A binder for this site on the fatty acid-binding protein of *Tyrophagus putrescentiae* faces a mixed chemical problem. It has to cover hydrophobic side chains on a helical region and a nearby loop while accommodating the basic and polar groups scattered among them. All structures and binding effects described here were computed, not measured.

Target sequence: MVQLNGSYKLEKSDNFDAFLKELGVNFVTRNLAKSASPTVEVIVDGDSYTIKTSSTLKNSEIKFKLGEEFEEDRADGKKVQTSVTKEGDNKLVQVQKGDKPVTIVREFSEEGLTVTATVNGVTSVRFYKRQ

Starting binder, 74 residues with three helices at the interface: DEEEEEAIAAEIRELLDNLEDYDYKKEAVKFLKNIEKSMREDMDEEDAEELKKFFKEYPELYERFLKLLKKLLQ

A model of the two together, with the target as the first chain:
């Protein structure tokens, strides 16, 4: 059983600029986001989750219960309805609804956290090493 | 919107301040290099127009950006 609790530091990033551009994020904001090397902290308390993303540039946080919809502030400046489910014991699937639906799959392993985000067929993969 | 643009400009000012004060934060250097690489490798028309528009609105940031780029590339 993989431990989800922990701190994960960005190590690899693939296609993130294209994902953000497809989401509608402007050039300047995309370059700010690309220059960050965030740390993701995951806190699990029963079915309640907190995922904090922090860097020297910007901090954000989501809190949720599995299966319950919540309002999320997204990188494109829009507020979206989001829900998160768990697949097996090592995968969280986040769905952001709206005019540009986004699916974010977080897969946990002993090495770290792989985050795969897709919008309109454009997929970004980012790997965060377990600290 | 104007509030979002000002927030972005403020973040860029802080990045540039860090570089000018010789506080070479990794993220600030990365920001400069990413912009320079994009400009060198032929940005598409939409991105080029967005960058031009931003720097016309914040011309002091453009001048600081060019000055720091010259230092970084030497």
């Amino acid at each position: 059983m993989v431990q989800l609790n922990g701190s994960y530091k960005l190590e690899k990033s693939d296609n993130f600029d294209a994902f953000l551009k497809e989401l509608g994020v402007n050039f300047v904001t995309r370059n700010l986001a690309k220059s960050a090397s965030p740390t993701v902290e995951v806190i699990v308390d029963g079915d309640s989750y907190t995922i904090k993303t922090s860097s020297t540039l910007k901090n954000s946080e989501i809190k949720f219960k599995l299966g319950e919809e919540f309002e999320e502030d997204r990188a494109d400046g829009k507020k979206v309805q989001t829900s998160v489910t768990k697949e097996g014991d090592n995968k969280l699937v986040q769905v952001q609804k709206g005019d540009k639906p986004v699916t974010i799959v977080r897969e946990f392993s002993e090495e770290g956290l792989t985050v795969t985000a897709t919008v309109n067929g454009v997929t970004s993969v980012r790997f965060y090493k377990r600290q | 919107d104007e509030e979002e643009e000002e927030a972005i400009a403020a973040e860029i000012r802080e990045l540039l301040d860090n570089l000018e004060d010789y506080d070479y934060k990794k993220e600030a250097v990365k920001f400069l290099k990413n912009i320079e690489k994009s400009m060198r490798e032929d940005m598409d028309e939409e991105d080029a127009e967005e960058l031009k528009k931003f720097f016309k609105e914040y011309p002091e940031l453009y001048e600081r950006f060019l000055k720091l780029l010259k230092k970084l590339l030497q």

Each variant was made from the best design so far, called the reference, and compared with it. Substitutions always refer to the binder, and target residues are marked as such.

The first variant, L15->F, was predicted to diminish binding greatly. L15, in helix 1, had packed against target L57 in a loop. The variant could not be placed reliably on the target, so its contacts were unknown, but an aromatic ring may have been too bulky here.

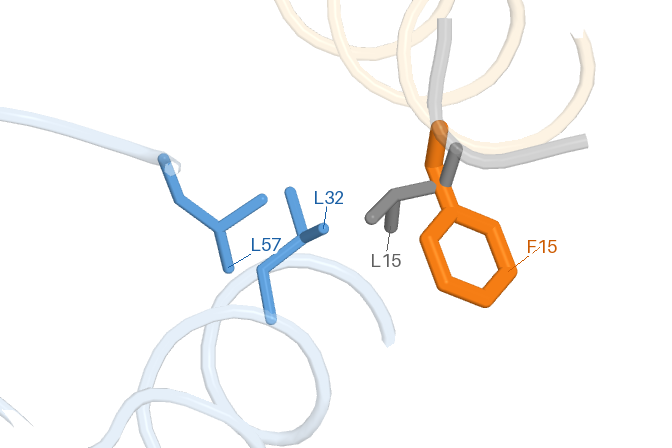
L15->F laid onto the reference pose near target L32 and L57, with the old side chain gray, the new one orange and target residues blue. Each close-up shows one of several predicted models, with close polar atoms joined by dashes; the text follows the consensus of the predictions, so the two can differ.

D47->V was computed to be highly unfavorable. In helix 3, D47 had formed salt bridges with target K21 and R30 and rested against target F27. Valine cannot pair with either positive charge, which may explain why no dependable complex emerged.

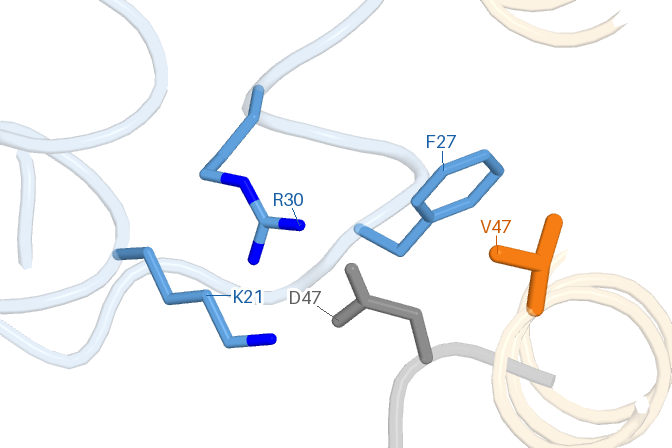
D47->V laid onto the reference pose near target K21, F27 and R30.

F54->S was far inferior by the score. The ring of F54, in helix 3, had covered target V28. Small, polar serine offers little hydrophobic surface in its place, a plausible reason why the binder's position became uncertain.

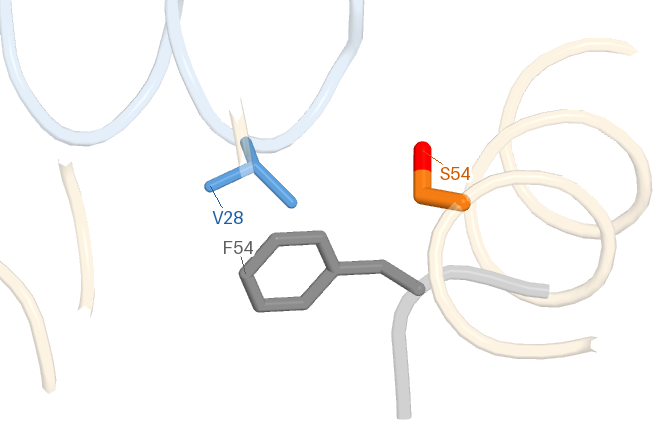
F54->S beside target V28.

K30->R was predicted to boost binding. In helix 2, the lysine had only packed against target S35, whereas arginine kept that contact and added a hydrogen bond to the serine's backbone. Its guanidinium group offers several hydrogen-bond donors, which probably suited this spot. The variant became the reference.

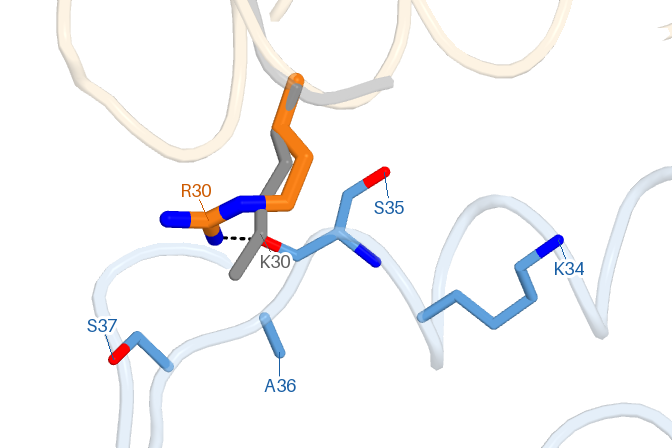
K30->R beside target K34, S35, A36 and S37.

For F31->V, the predicted effect was strongly negative. F31, in helix 2, had lain against target N31 and L32, with a backbone-mediated hydrogen bond to target S35. No trustworthy binding mode was found with valine, which was probably too short to fill the ring's space.

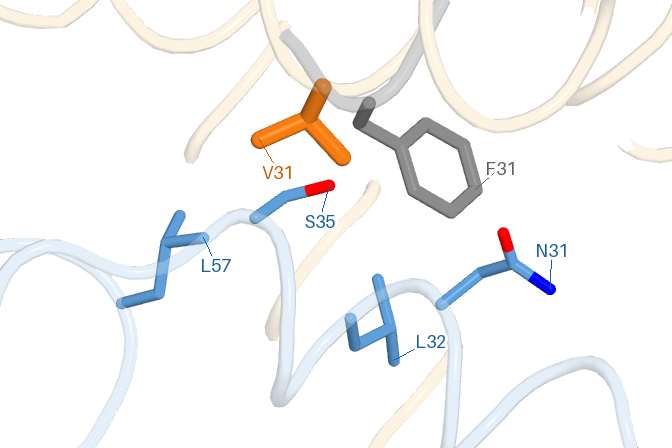
F31->V with target N31, L32, S35 and L57.

The pair E27->K and E50->L was predicted to diminish binding sharply. E27, in helix 2, had touched target S35 and A36 and hydrogen-bonded to target T56. E50, in helix 3, had contacted target N26 and hydrogen-bonded to the backbone of target F27. Neither new side chain can accept a hydrogen bond, but with two substitutions and an unresolved placement, neither could be blamed individually.

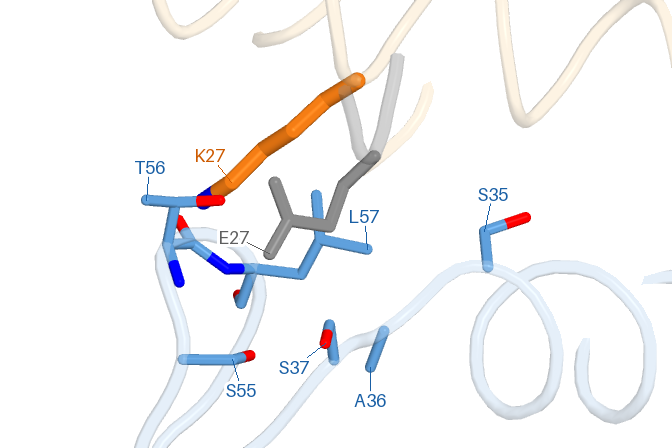
E27->K laid onto the reference pose near target S35, A36, S37, S55, T56 and L57.

E4->Q with L51->G was computed to be very unfavorable. E4, in helix 1, had only grazed target G77, while L51, in helix 3, had packed against target F27. The variant had no well-defined position on the target. Glycine removes a packing side chain and tends to destabilize helices, making it the likelier cause, although it was not tested alone.

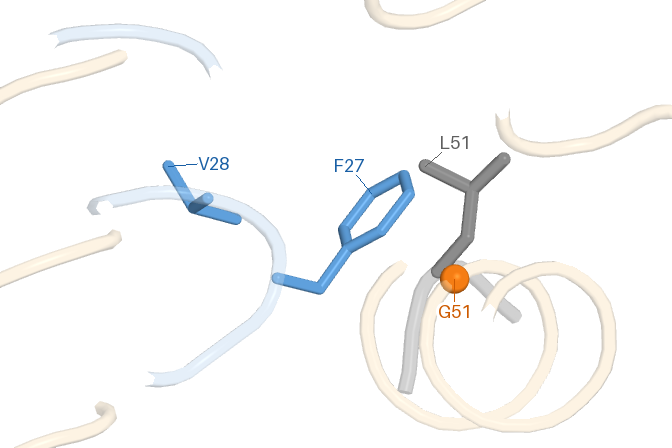
L51->G near target F27 and V28.

I35->P scored as far inferior. I35 had reached from helix 2 to target F27 and N31. Proline lacks the backbone NH needed for helical hydrogen bonding, so it may have distorted the helix as well as changing the packing. The complex could not be modelled with confidence.

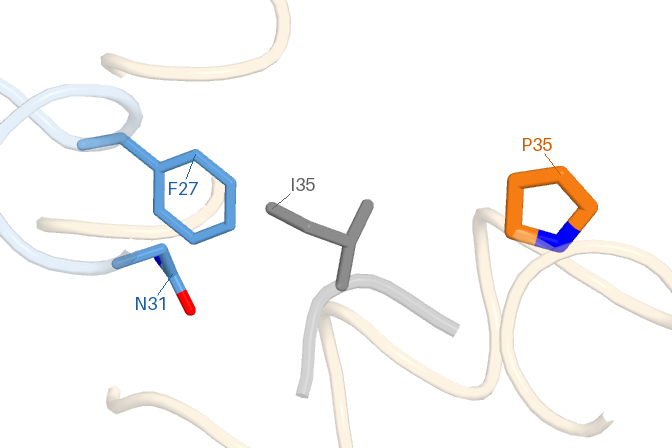
I35->P laid onto the reference pose near target F27 and N31.

Combining M43->D with E50->N had a large negative predicted effect and left the binding mode undetermined. M43, in a binder loop, had packed against target F27, and aspartate would put a charge beside that ring. Asparagine might also have failed to reproduce the hydrogen bond from E50 to the backbone of target F27. The two effects could not be separated.

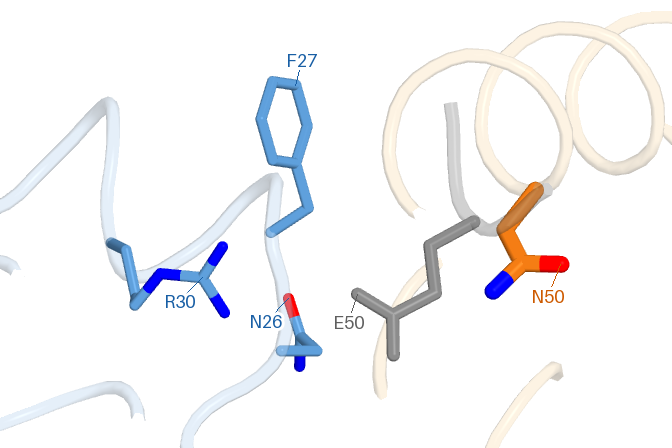
E50->N near target N26, F27 and R30.

E50->D was computed to be favorable. Aspartate preserved both the contact with target N26 and the hydrogen bond to the backbone of target F27, and it also packed against F27 itself. That slightly different fit may have helped. This variant, which retained K30->R, became the reference.

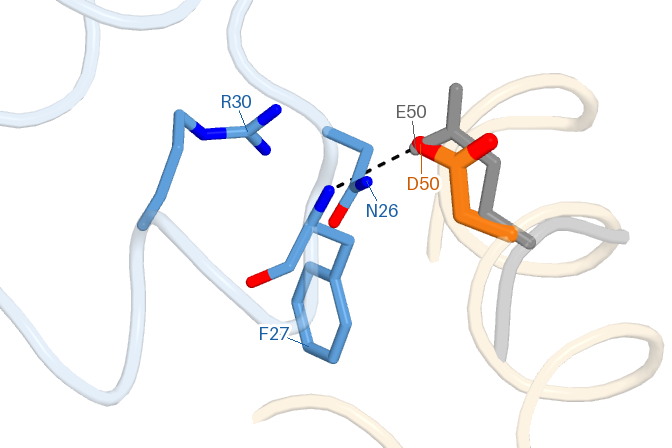
E50->D near target N26, F27 and R30.

E5->N together with D23->E was superior by the score. Neither original residue, in helices 1 and 2 respectively, had held a steady target contact, and the replacements only brushed the target, N5 at N26 and E23 at T56. The clearer gains lay elsewhere: binder E11 formed a salt bridge with target K58, binder E14 packed against target L57, and binder Y24 against target T56. A small shift in seating could account for this, though neither substitution could be credited alone. Both were carried into the new reference.

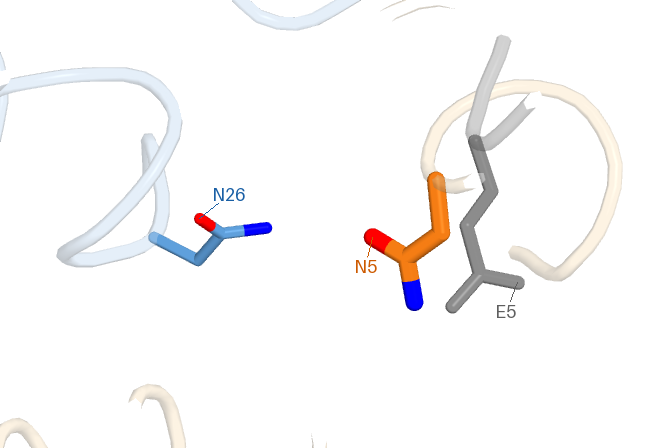
E5->N beside target N26.

E11->I with E20->G was predicted to diminish binding. In helix 1, isoleucine kept the contact of E11 with target L32 and added target L57, but gave up the salt bridge to target K58. Binder E27 also lost its packing against target S35. Position 20, in a loop, had no lasting target contact before or after. The lost charge pair was a plausible cause, but extra flexibility from glycine could have contributed.

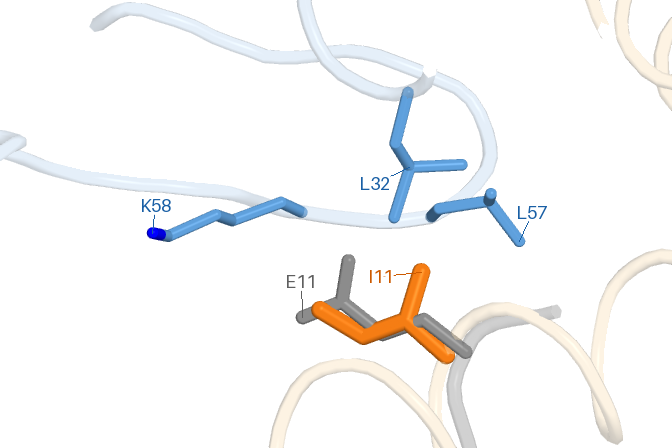
E11->I near target L32, L57 and K58.

L15->F, tested on the updated reference, was far inferior by the score. This time its contacts could be read: the ring touched target L32 as well as L57, while binder E27 lost contact with target S35. The larger side chain may have disturbed the neighboring fit, a reminder that an added contact need not be an improvement.

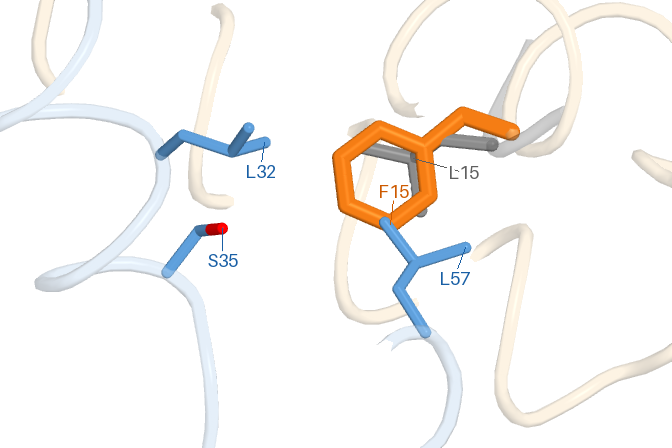
L15->F near target L32, S35 and L57.

D50->Q was predicted to leave binding about unchanged. Glutamine kept the contact with target N26 and the hydrogen bond to the backbone of target F27, although both it and binder I35 lost packing against F27. Neither a negative charge nor a short side chain therefore seemed essential here, and the contacts did not fully explain the earlier advantage of aspartate over glutamate. The reference kept D50.

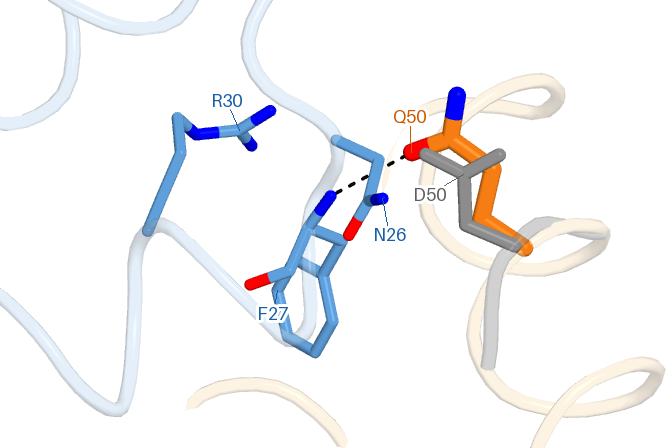
D50->Q near target N26, F27 and R30.

F31->V, made on the same reference, was computed to be strongly unfavorable. Valine touched target S35 but no longer reached target N31 or L32. Binder I8 gained a contact with target V28, while binder E27 lost one with target A36. This rearrangement apparently could not replace the ring's coverage of the target helix.

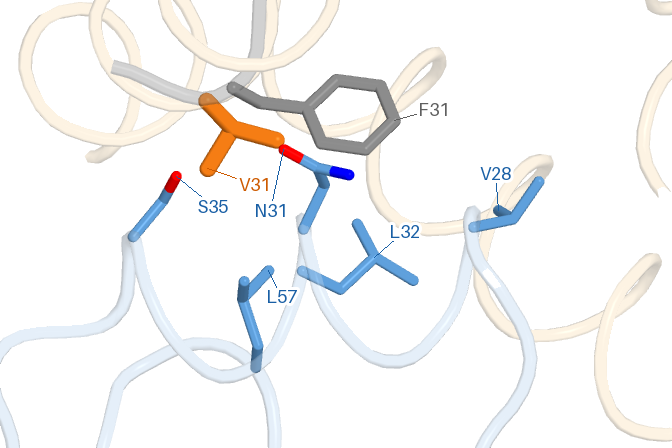
F31->V with target V28, N31, L32, S35 and L57.

For D47->I, the predicted effect was heavily negative, and no credible placement was obtained. Like valine, isoleucine could not form the salt bridges with target K21 and R30. Both results suggested that this position needed its charge, despite lying beside the hydrophobic target F27, although the lower helix propensity of these branched residues relative to leucine or alanine left other side chains an open question.

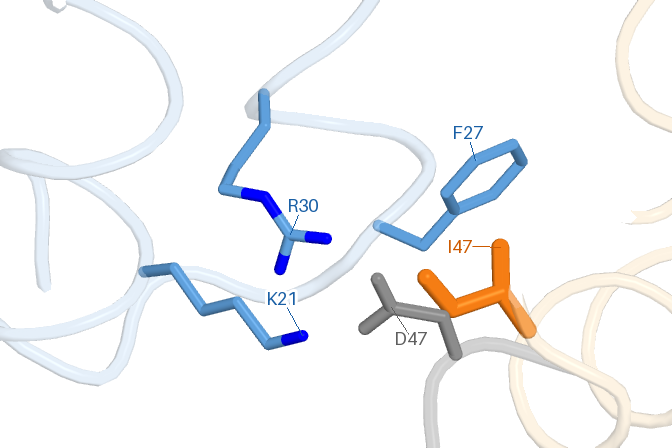
D47->I laid onto the reference pose near target K21, F27 and R30.

The best design overall carried E5->N, D23->E, K30->R and E50->D. It was far superior to the start by the score, and its interface was modelled with confidence.

Final sequence: DEEENEAIAAEIRELLDNLEDYEYKKEAVRFLKNIEKSMREDMDEEDAEDLKKFFKEYPELYERFLKLLKKLLQ

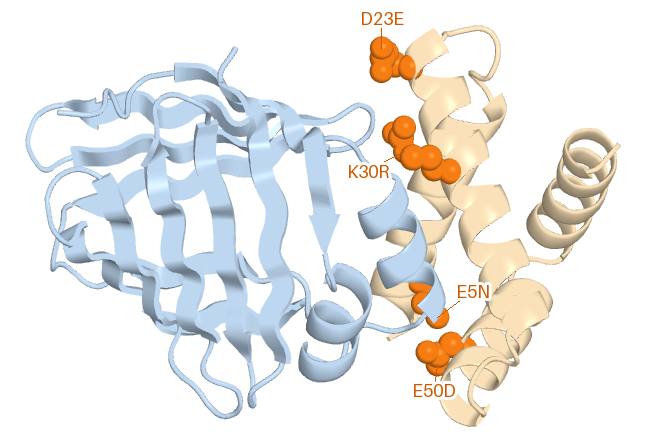
The final complex, with the target pale blue, the binder pale orange and side chains that differ from the start as orange spheres.

The predictions favored a binder with well-fitted hydrophobic side chains over the target's exposed ones. That meant binder F31 against target N31 and L32, F54 over target V28, and leucine rather than phenylalanine at position 15 against target L57. Binder I35, M43 and L51 surrounded target F27, although the latter two were changed only in pairs.

Around this core, the predictions favored matched polar groups: aspartate at binder position 47 for target K21 and R30, arginine at position 30 for the backbone of target S35, and a hydrogen-bond acceptor, aspartate or glutamine, at position 50 for the backbone of target F27. Evidence from paired substitutions also supported keeping binder E11 for target K58 and binder E27 for target T56, and adopting N5 with E23. The changes to avoid were shrinking the aromatic side chains, enlarging L15, replacing salt-bridging acids with hydrophobic residues, and putting proline or probably glycine into the contacting helices.